Sequence changes in a minibinder against a nitroreductase

The target is a nitroreductase from Ktedonobacterales.

Target sequence: MFANRIRYFNKYVFNRVMLKFAGSSRSQFAVVRHVGRRSGKAYETPIIVLAQGDAFVIALTYGPKVDWYRNLVTAEHGTLLWQKKTYEIGKPESLDQAVALPLFPAFERFILQRSGVQDFVRVKSSIALPTSA

Starting binder sequence: NEEEELTEEELEEEIEEVEQFIEMLQQMMFFLSFAITAVVAEIATSKKNEKENRELARELMMAFYIASKLKVEALEILEKLLAQQ

Computed backbone of the complex, before any changes:
Amino acid sequence: MFANRIRYFNKYVFNRVMLKFAGSSRSQFAVVRHVGRRSGKAYETPIIVLAQGDAFVIALTYGPKVDWYRNLVTAEHGTLLWQKKTYEIGKPESLDQAVALPLFPAFERFILQRSGVQDFVRVKSSIALPTSA
Amino acid sequence: NEEEELTEEELEEEIEEVEQFIEMLQQMMFFLSFAITAVVAEIATSKKNEKENRELARELMMAFYIASKLKVEALEILEKLLAQQ
Repeated sequence: MFANRIRYFNKYVFNRVMLKFAGSSRSQFAVVRHVGRRSGKAYETPIIVLAQGDAFVIALTYGPKVDWYRNLVTAEHGTLLWQKKTYEIGKPESLDQAVALPLFPAFERFILQRSGVQDFVRVKSSIALPTSA
Repeated sequence: NEEEELTEEELEEEIEEVEQFIEMLQQMMFFLSFAITAVVAEIATSKKNEKENRELARELMMAFYIASKLKVEALEILEKLLAQQ
């Protein structure tokens, strides 16, 4: 019963929302794929990022103790879907809020501040990011 | 007996799956509130594409509502699973 609700939500809500923002000029929306520490199963989680040079700056909207982030740290590797492309990403490195927050455009920065987001990380991409495209 | 008890391993995997779904819903809800805020701000500052923007806002709000109801249900299921440990 509940597995059917997960499938329904993923098919009709999650995928539709992500398709509307895929290819959007709103470059801060991404999906991280990570592996569960107990099961080894793959999971996907929407996240807020900023592409910077050869890295993504990721906002930890609910802090560093959430399972998707801990899965990424444990594996020291992950996959990030951003602007309809897949990037291999490495071990996260903590980034101070005072350094990270000003990097975001004004509107995104305002929302992150108002939401009380204090934790940020940087992950390097295996390939160069299209920052000027 | 008609019920088959979950092994400790099976129970832990089911808990993980529900926990991951709750976290995905939480992230989606934050995402949707962010998107709704942006669309509402555009409606308030521009008359261009007003019909399209209002339709988008309604769709995002419906998605948020669905996610919120599923999160409540998932939390109830998680509580029951944790009680089995």

All structures and outcomes here are computed predictions, and none has been measured.

Candidate 1. The starting binder receives Q20G/F30Y. Q20 rests on target Y43, and F30 sits among target I48, T61, Y62 and S115. Predicted affinity decreases sharply, and the start remains the running best. The binder cannot be placed reliably. Glycine may weaken its first helix, or the tyrosine hydroxyl may fit poorly in the pocket.

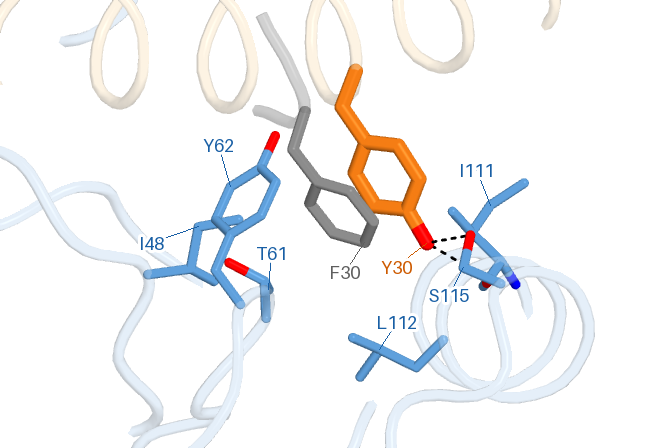
F30Y, with the old side chain in gray, the new one in orange, and target I48, T61, Y62, I111, L112 and S115 in blue. Only one of the repeated predictions is pictured each time, with dashes for its possible hydrogen bonds; the discussion ignores those that don't recur across predictions.

Candidate 2. E13D/E73M alters E13, which touches target S39, and E73, which lies against target F2 and forms a salt bridge with target R5. Predicted affinity is essentially unchanged, and neither change is kept. D13 only grazes the target's R38–K41 stretch, while M73 still meets F2 and R5. The salt bridge appears dispensable.

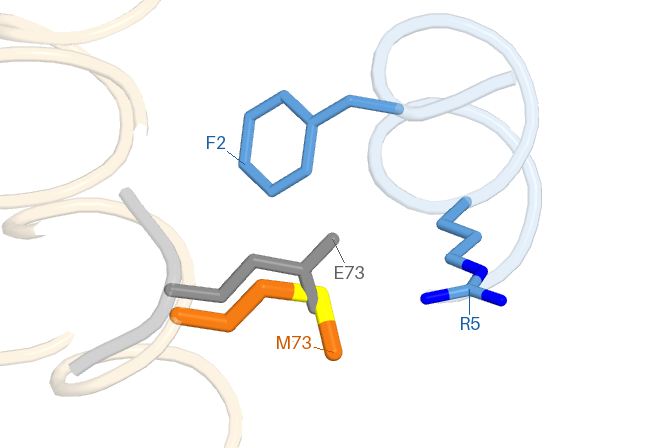
E73M beside target F2 and R5.

Candidate 3. In E12G/Q26M, the outgoing E12 leans on target R38, and Q26 lies on target Y62 with a backbone hydrogen bond to it. Predicted affinity increases, making this the running best. G12 hardly reaches R38, M26 preserves the interactions with Y62, and binder F30 adds target L112. Methionine may suit the aromatic ring better than a polar amide does, although either change could be responsible.

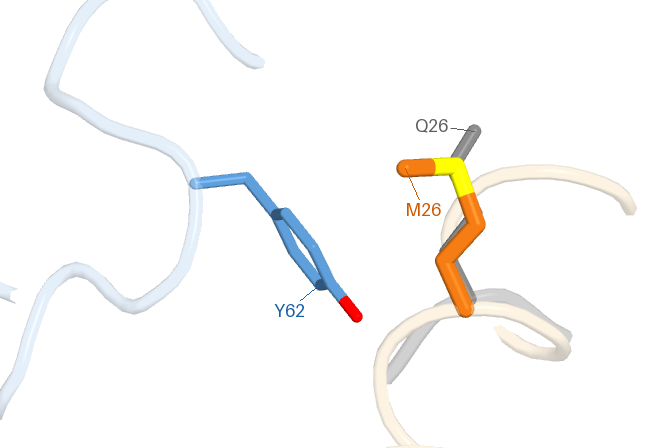
Q26M next to target Y62.

Candidate 4. E17D/F31W/L70P replaces E17 on target I6, F31 on target V17, M18, F21 and F29, and L70 on target R5 and F9. Predicted affinity decreases, so the changes are dropped. D17 moves to target Y43, W31 lies against target F14, F29 and I48, and P70 retains only R5. Binder F21 and M24 also lose target F9. Proline may distort the second helix, and the larger indole may displace the first.

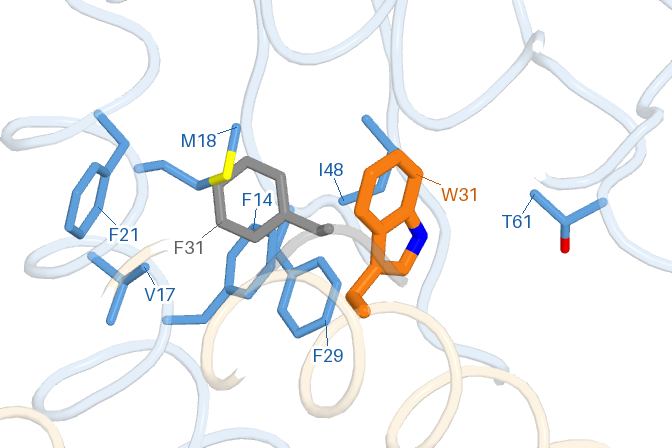
F31W among target F14, V17, M18, F21, F29 and I48.

Candidate 5. E16Y/E23N changes two glutamates. E16 hydrogen-bonds to the backbone of the target's R37–S39 loop and to the S39 and Y43 side chains, while E23 bonds to the backbone of target D67 and W68. The result is a large decrease in predicted affinity, and the running best stands. With no dependable model of the complex, the loss of either carboxylate is only a possible cause.

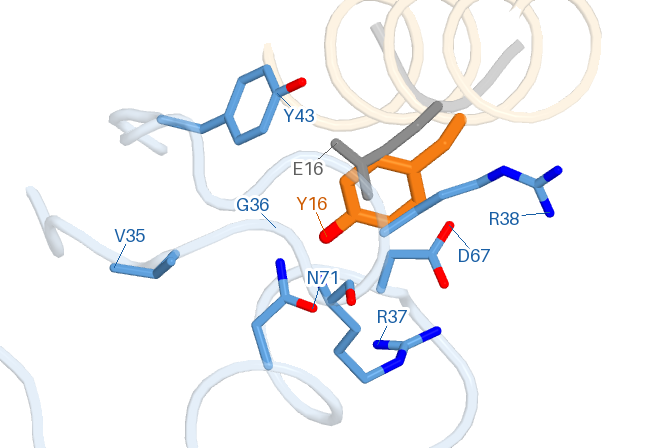
E16Y laid onto the earlier design's pose, near target G36, R37, R38 and Y43.

Candidate 6. E23N/L25I pairs the same change at E23, beside target V66, D67 and W68, with one at L25, which touches target F9. Predicted affinity decreases steeply, and the pair is discarded. I25 still meets F9, but N23 loses the backbone hydrogen bonds and only brushes its site. Together with candidate 5, this suggests that the target backbone here favors a carboxylate, a stronger acceptor than an amide.

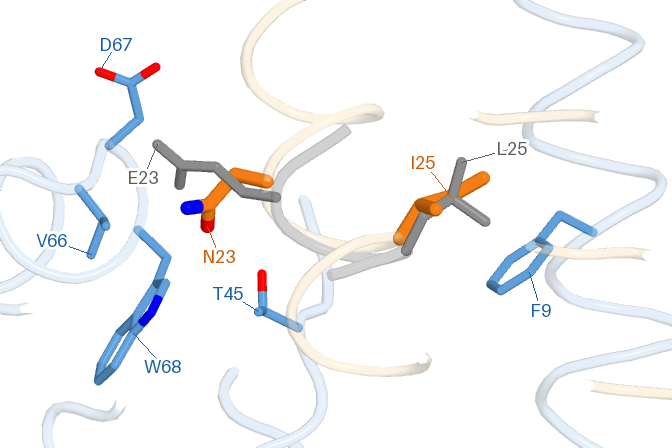
E23N/L25I with target F9, V66, D67 and W68.

Candidate 7. Q20N/E23D/F34M involves Q20 on target Y43, E23 at the target's D67–W68 backbone, and F34 against target F29, F107, E108 and I111. Predicted affinity increases, and all three changes carry forward. N20 keeps Y43 and gains a hydrogen bond to target N71. D23 retains the backbone bonds and nestles against W68, while M34 meets target I48, E108 and I111. The shorter polar side chains may fit more closely, but their effect cannot be separated from that of M34.

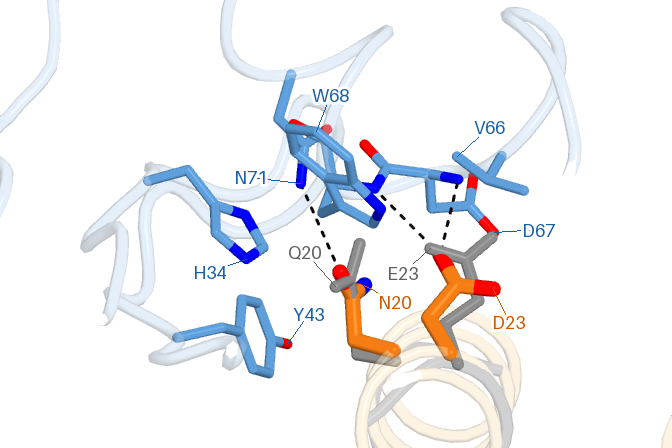
Q20N/E23D near target Y43, V66, D67, W68 and N71.

Candidate 8. Next is Q27I/E59D. Q27 lies against target T45, P46 and Y62, hydrogen-bonding to the P46 backbone and to target T61, and E59 forms a salt bridge with target K20. Predicted affinity decreases greatly, and neither change is kept. I27 touches P46 and Y62 without hydrogen bonds, and D59 has no lasting target contact. Leaving the P46 backbone unpaired beside a nonpolar group is plausibly costly, as is losing the salt bridge.

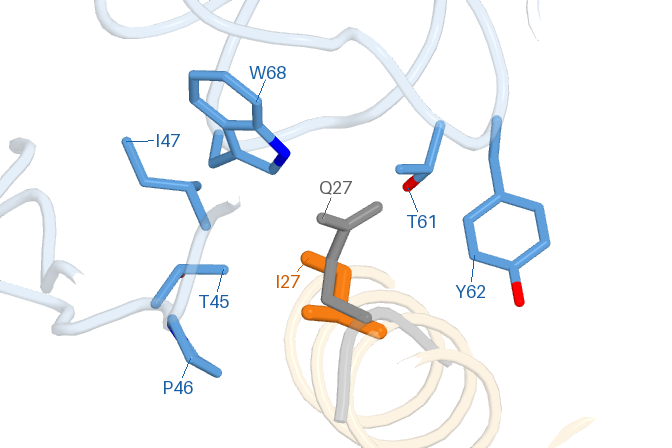
Q27I beside target T45, P46, T61 and Y62.

Candidate 9. M24R/L32M/A74L replaces M24 on target F9 and F14, L32 at the edge of target V17, and A74 on target F2. A decrease in predicted affinity leaves the running best in place. R24 hydrogen-bonds to target N10 and the target E44 backbone, and M32 settles on V17. L74 only skims F2, which binder F21 also loses. The new polar bonds probably do not repay the lost hydrophobic packing.

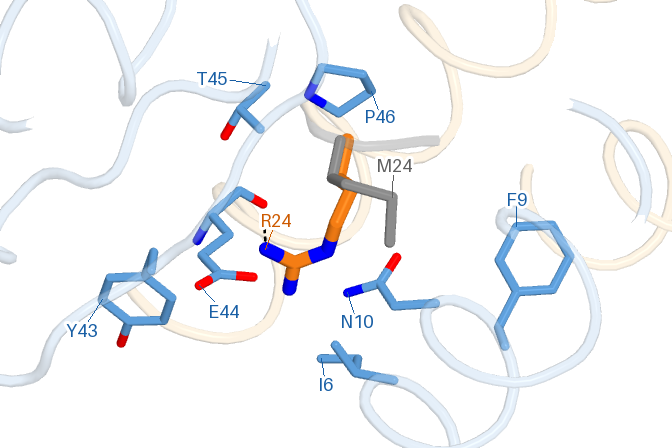
M24R with target F9, N10, E44 and P46.

Candidate 10. In G12E/M24R/F30S, G12 starts just within reach of target R38, M24 lies on target F9 and F14, and F30 fills the pocket of target I48, T61, Y62, I111, L112, S115 and V117. Predicted affinity decreases sharply, and the set is dropped. E12 forms a salt bridge with R38 and R24 bonds as in candidate 9, but S30 reaches only Y62. Emptying the pocket likely adds to any cost of R24.

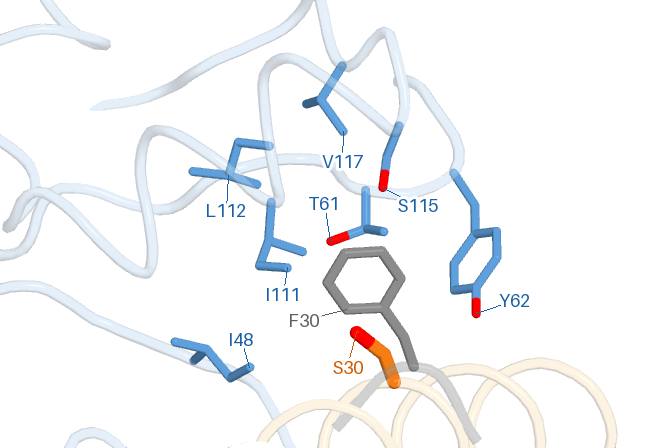
F30S among target I48, T61, Y62, I111, L112, S115 and V117.

Candidate 11. E16W/F31I changes E16, bonded to the target's R37–S39 loop and Y43, and F31, which contacts target V17, F21 and F29. Predicted affinity holds about level, and the running best stays. W16 rests on R38 and S39 without hydrogen bonds, binder E17 now bonds to Y43, and I31 meets target F29, P46, I47 and I48. These contacts may compensate, so the E16 network appears replaceable.

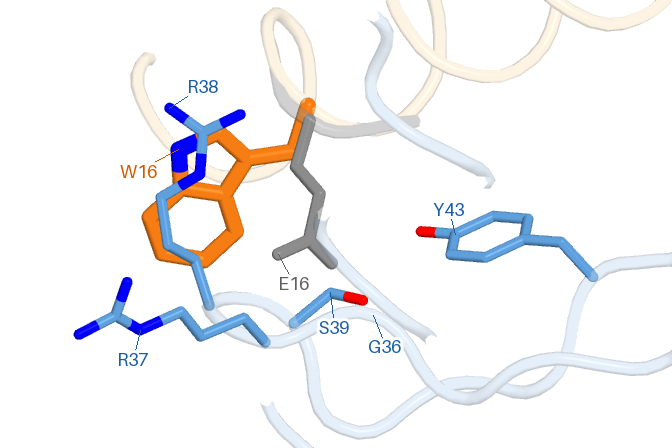
E16W beside target G36, R37, R38, S39 and Y43.

Candidate 12. E19K/Q27N alters E19, close to the like charge of target D67, and Q27, which touches target T45 and Y62 and bonds to target P46 and T61. Predicted affinity increases, and this becomes the running best. K19 lies against D67. N27 gives up T61 and Y62 but keeps T45 and the P46 backbone bond that I27 lacked. Relief of charge repulsion is a likely contributor, though neither change is tested alone.

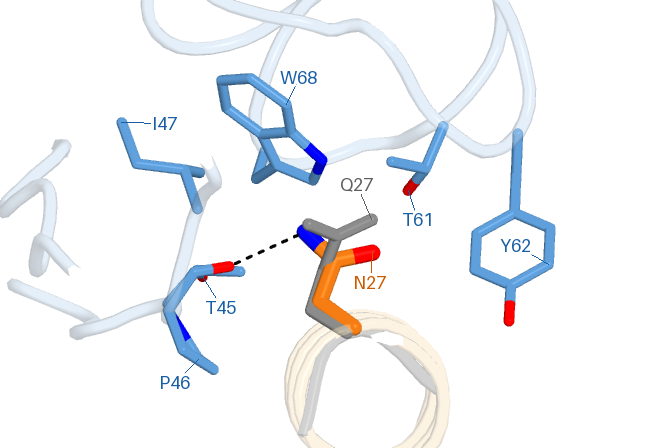
Q27N near target T45, P46, T61 and Y62.

Candidate 13. E14Q/D23E combines a change at E14, which has no persistent target contact, with one at D23, bonded to the target's D67–W68 backbone. There is little change in predicted affinity, and the pair is not adopted. E23 makes the same backbone bonds. Binder K19 gains a salt bridge with D67, while binder N20 loses its bond to target N71. Either acid seems to serve at position 23.

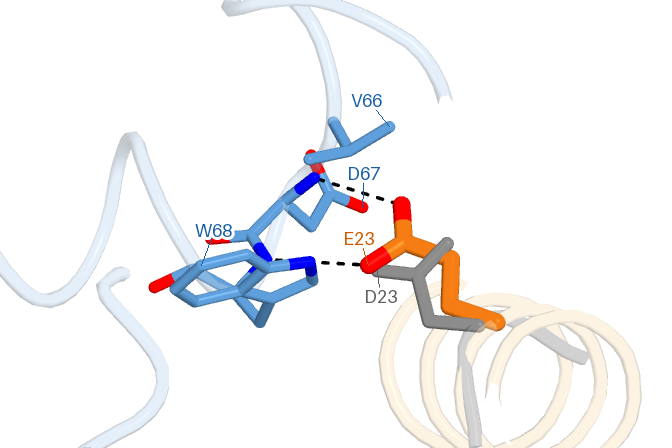
D23E with target V66, D67 and W68.

Candidate 14. L25F/I66M replaces L25 on target F9 and I66 on target F9 and V13. Predicted affinity decreases, and both changes are set aside. F25 spreads across target F2, I6 and F9, but M66 loses V13, and the salt bridge from binder E59 to target K20 disappears. The new side chains may shift the helices enough to outweigh the added aromatic contact.

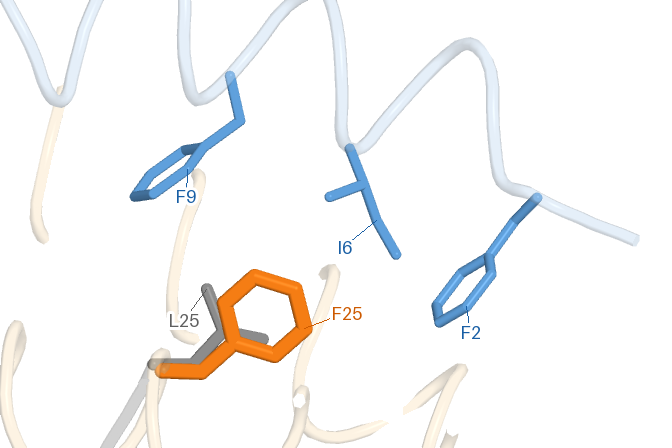
L25F against target F2, I6 and F9.

Candidate 15. E16A/F21I/M28Q affects E16 at the target's R37–S39 loop, binder F21 on target F2, I6 and F9, and M28 on target F14, V17 and P46. Predicted affinity decreases by a wide margin, so none is kept. A16 touches only R38, and I21 meets target A3 and I6 but neither aromatic ring. Q28 contacts F9 and P46 and bonds to target N10. Losing the loop bonds and aromatic packing together is probably too much to absorb.

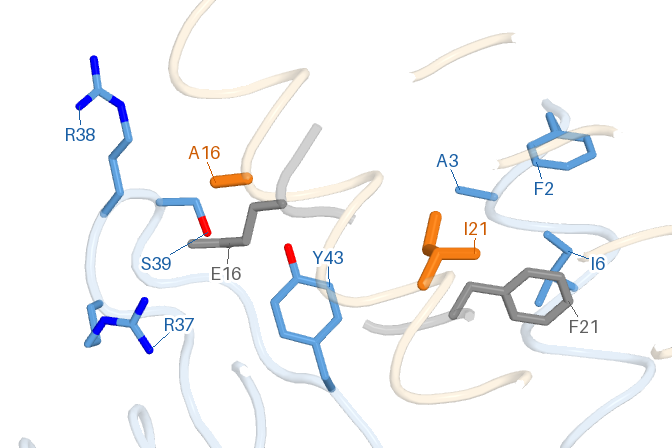
E16A/F21I with target F2, A3, I6, R37, R38, S39 and Y43.

Candidate 16. L25F/M28Q brings together changes at L25, on target F9, and M28, on target F14, V17 and P46. Predicted affinity stays roughly the same, and the running best is retained. F25 turns to target I6, while Q28 touches target F9, V13 and P46 and bonds to N10. Binder E17 gains a salt bridge with target R7, and binder E16 loses target Y43. Gains and losses appear to cancel.

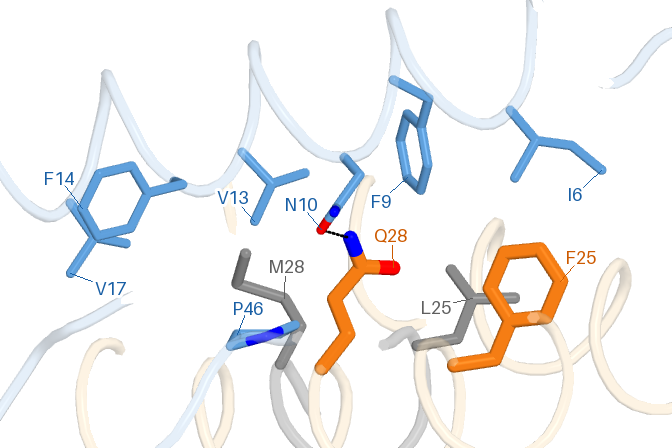
L25F/M28Q among target I6, F9, N10, V13, F14, V17 and P46.

Candidate 17. In N20D/M24F/L70F, the outgoing N20 touches target Y43 and bonds to target N71, M24 lies on target F9 and P46, and L70 meets target R5 and F9. A steep decrease in predicted affinity rules out the set. No reliable binding arrangement emerges, so contacts cannot explain the result. The rings might crowd the area around F9, or D20 might be repelled by target D67.

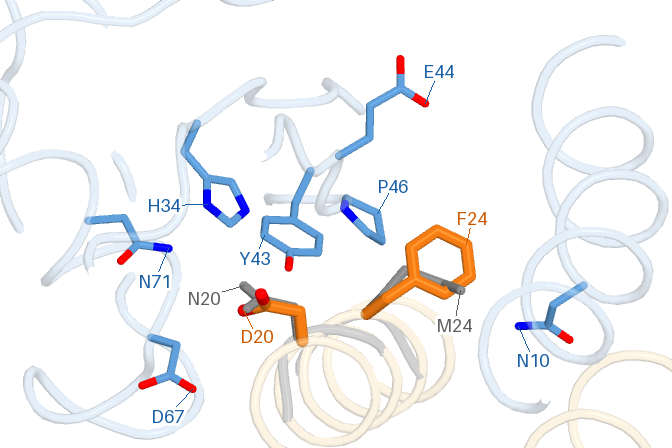
N20D/M24F near target N10, Y43, P46, D67 and N71.

Candidate 18. E5G/F31I changes E5, a loop residue with no stable target contact, and F31, on target V17, F21 and F29. Predicted affinity barely moves, and the changes are not carried forward. As in candidate 11, I31 contacts target F29, P46, I47 and I48, and here binder L32 takes up V17. This hydrophobic patch seems to accept more than one packing arrangement.

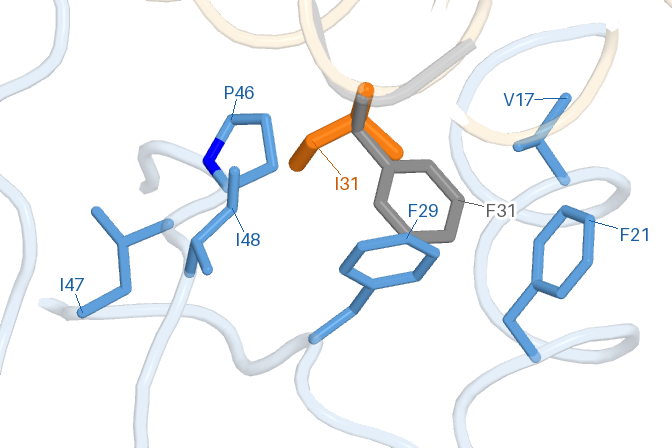
F31I with target V17, F21, F29, P46, I47 and I48.

Candidate 19. N1D/M28Q alters the binder's first residue, which does not consistently touch the target, and M28, on target F14, V17 and P46. Predicted affinity decreases, leaving the running best as it is. Q28 only grazes target N10, V13, F14 and P46, and binder M24 and L25 lose target F9. A polar amide in this mostly nonpolar site is the likelier cause, a cost that F25 may offset in candidate 16.

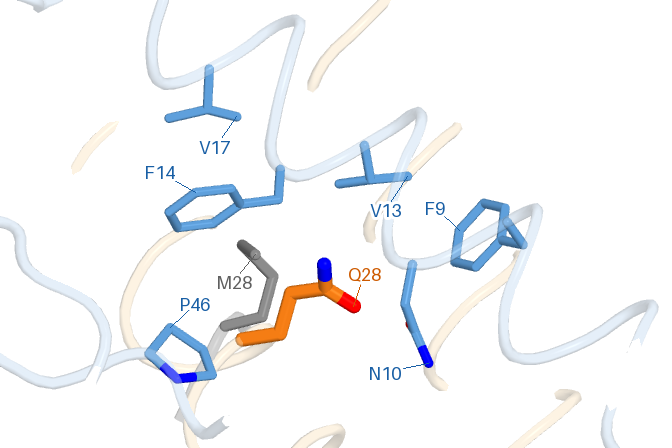
M28Q beside target F9, N10, V13, F14, V17 and P46.

The best design overall is candidate 12, which carries E12G/E19K/Q20N/E23D/Q26M/Q27N/F34M. Its complex is modelled with confidence, and its predicted affinity is far higher than that of the start.

Final binder sequence: NEEEELTEEELGEEIEEVKNFIDMLMNMMFFLSMAITAVVAEIATSKKNEKENRELARELMMAFYIASKLKVEALEILEKLLAQQ

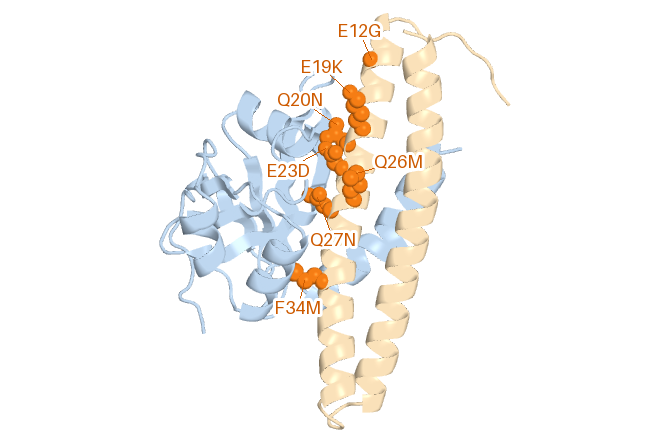
The whole final complex, with the target in pale blue, the binder in pale orange, and side chains that differ from the start as orange spheres.

The predictions favor a binder whose first helix combines hydrophobic packing with hydrogen bonds to the target backbone. Binder position 23 suits aspartate or glutamate, facing target D67 and W68, and position 27 suits an amide that bonds to target P46. Glutamate at 16 engages the target's R37–S39 loop, although tryptophan is tolerated alongside F31I. Lysine at 19 near target D67, asparagine at 20 near target N71, glycine at 12 and methionines at 26 and 34 all belong to favored combinations, with their individual shares unresolved.

For packing, the predictions favor phenylalanine at binder position 30, in the pocket around target I48, Y62 and L112, and at 21, against target F2, I6 and F9. Methionines at 24 and 28 cover target F9, F14, V17 and P46, and position 31 takes phenylalanine or isoleucine. On the binder's second helix, I66 and L70 add cover over target F9, and E59 pairs with target K20.

The changes to avoid, all inferred from combinations, are asparagine at binder position 23, isoleucine at 27, serine or tyrosine at 30, arginine or phenylalanine at 24, glutamine at 28 without compensation, glycine or aspartate at 20, and proline at 70.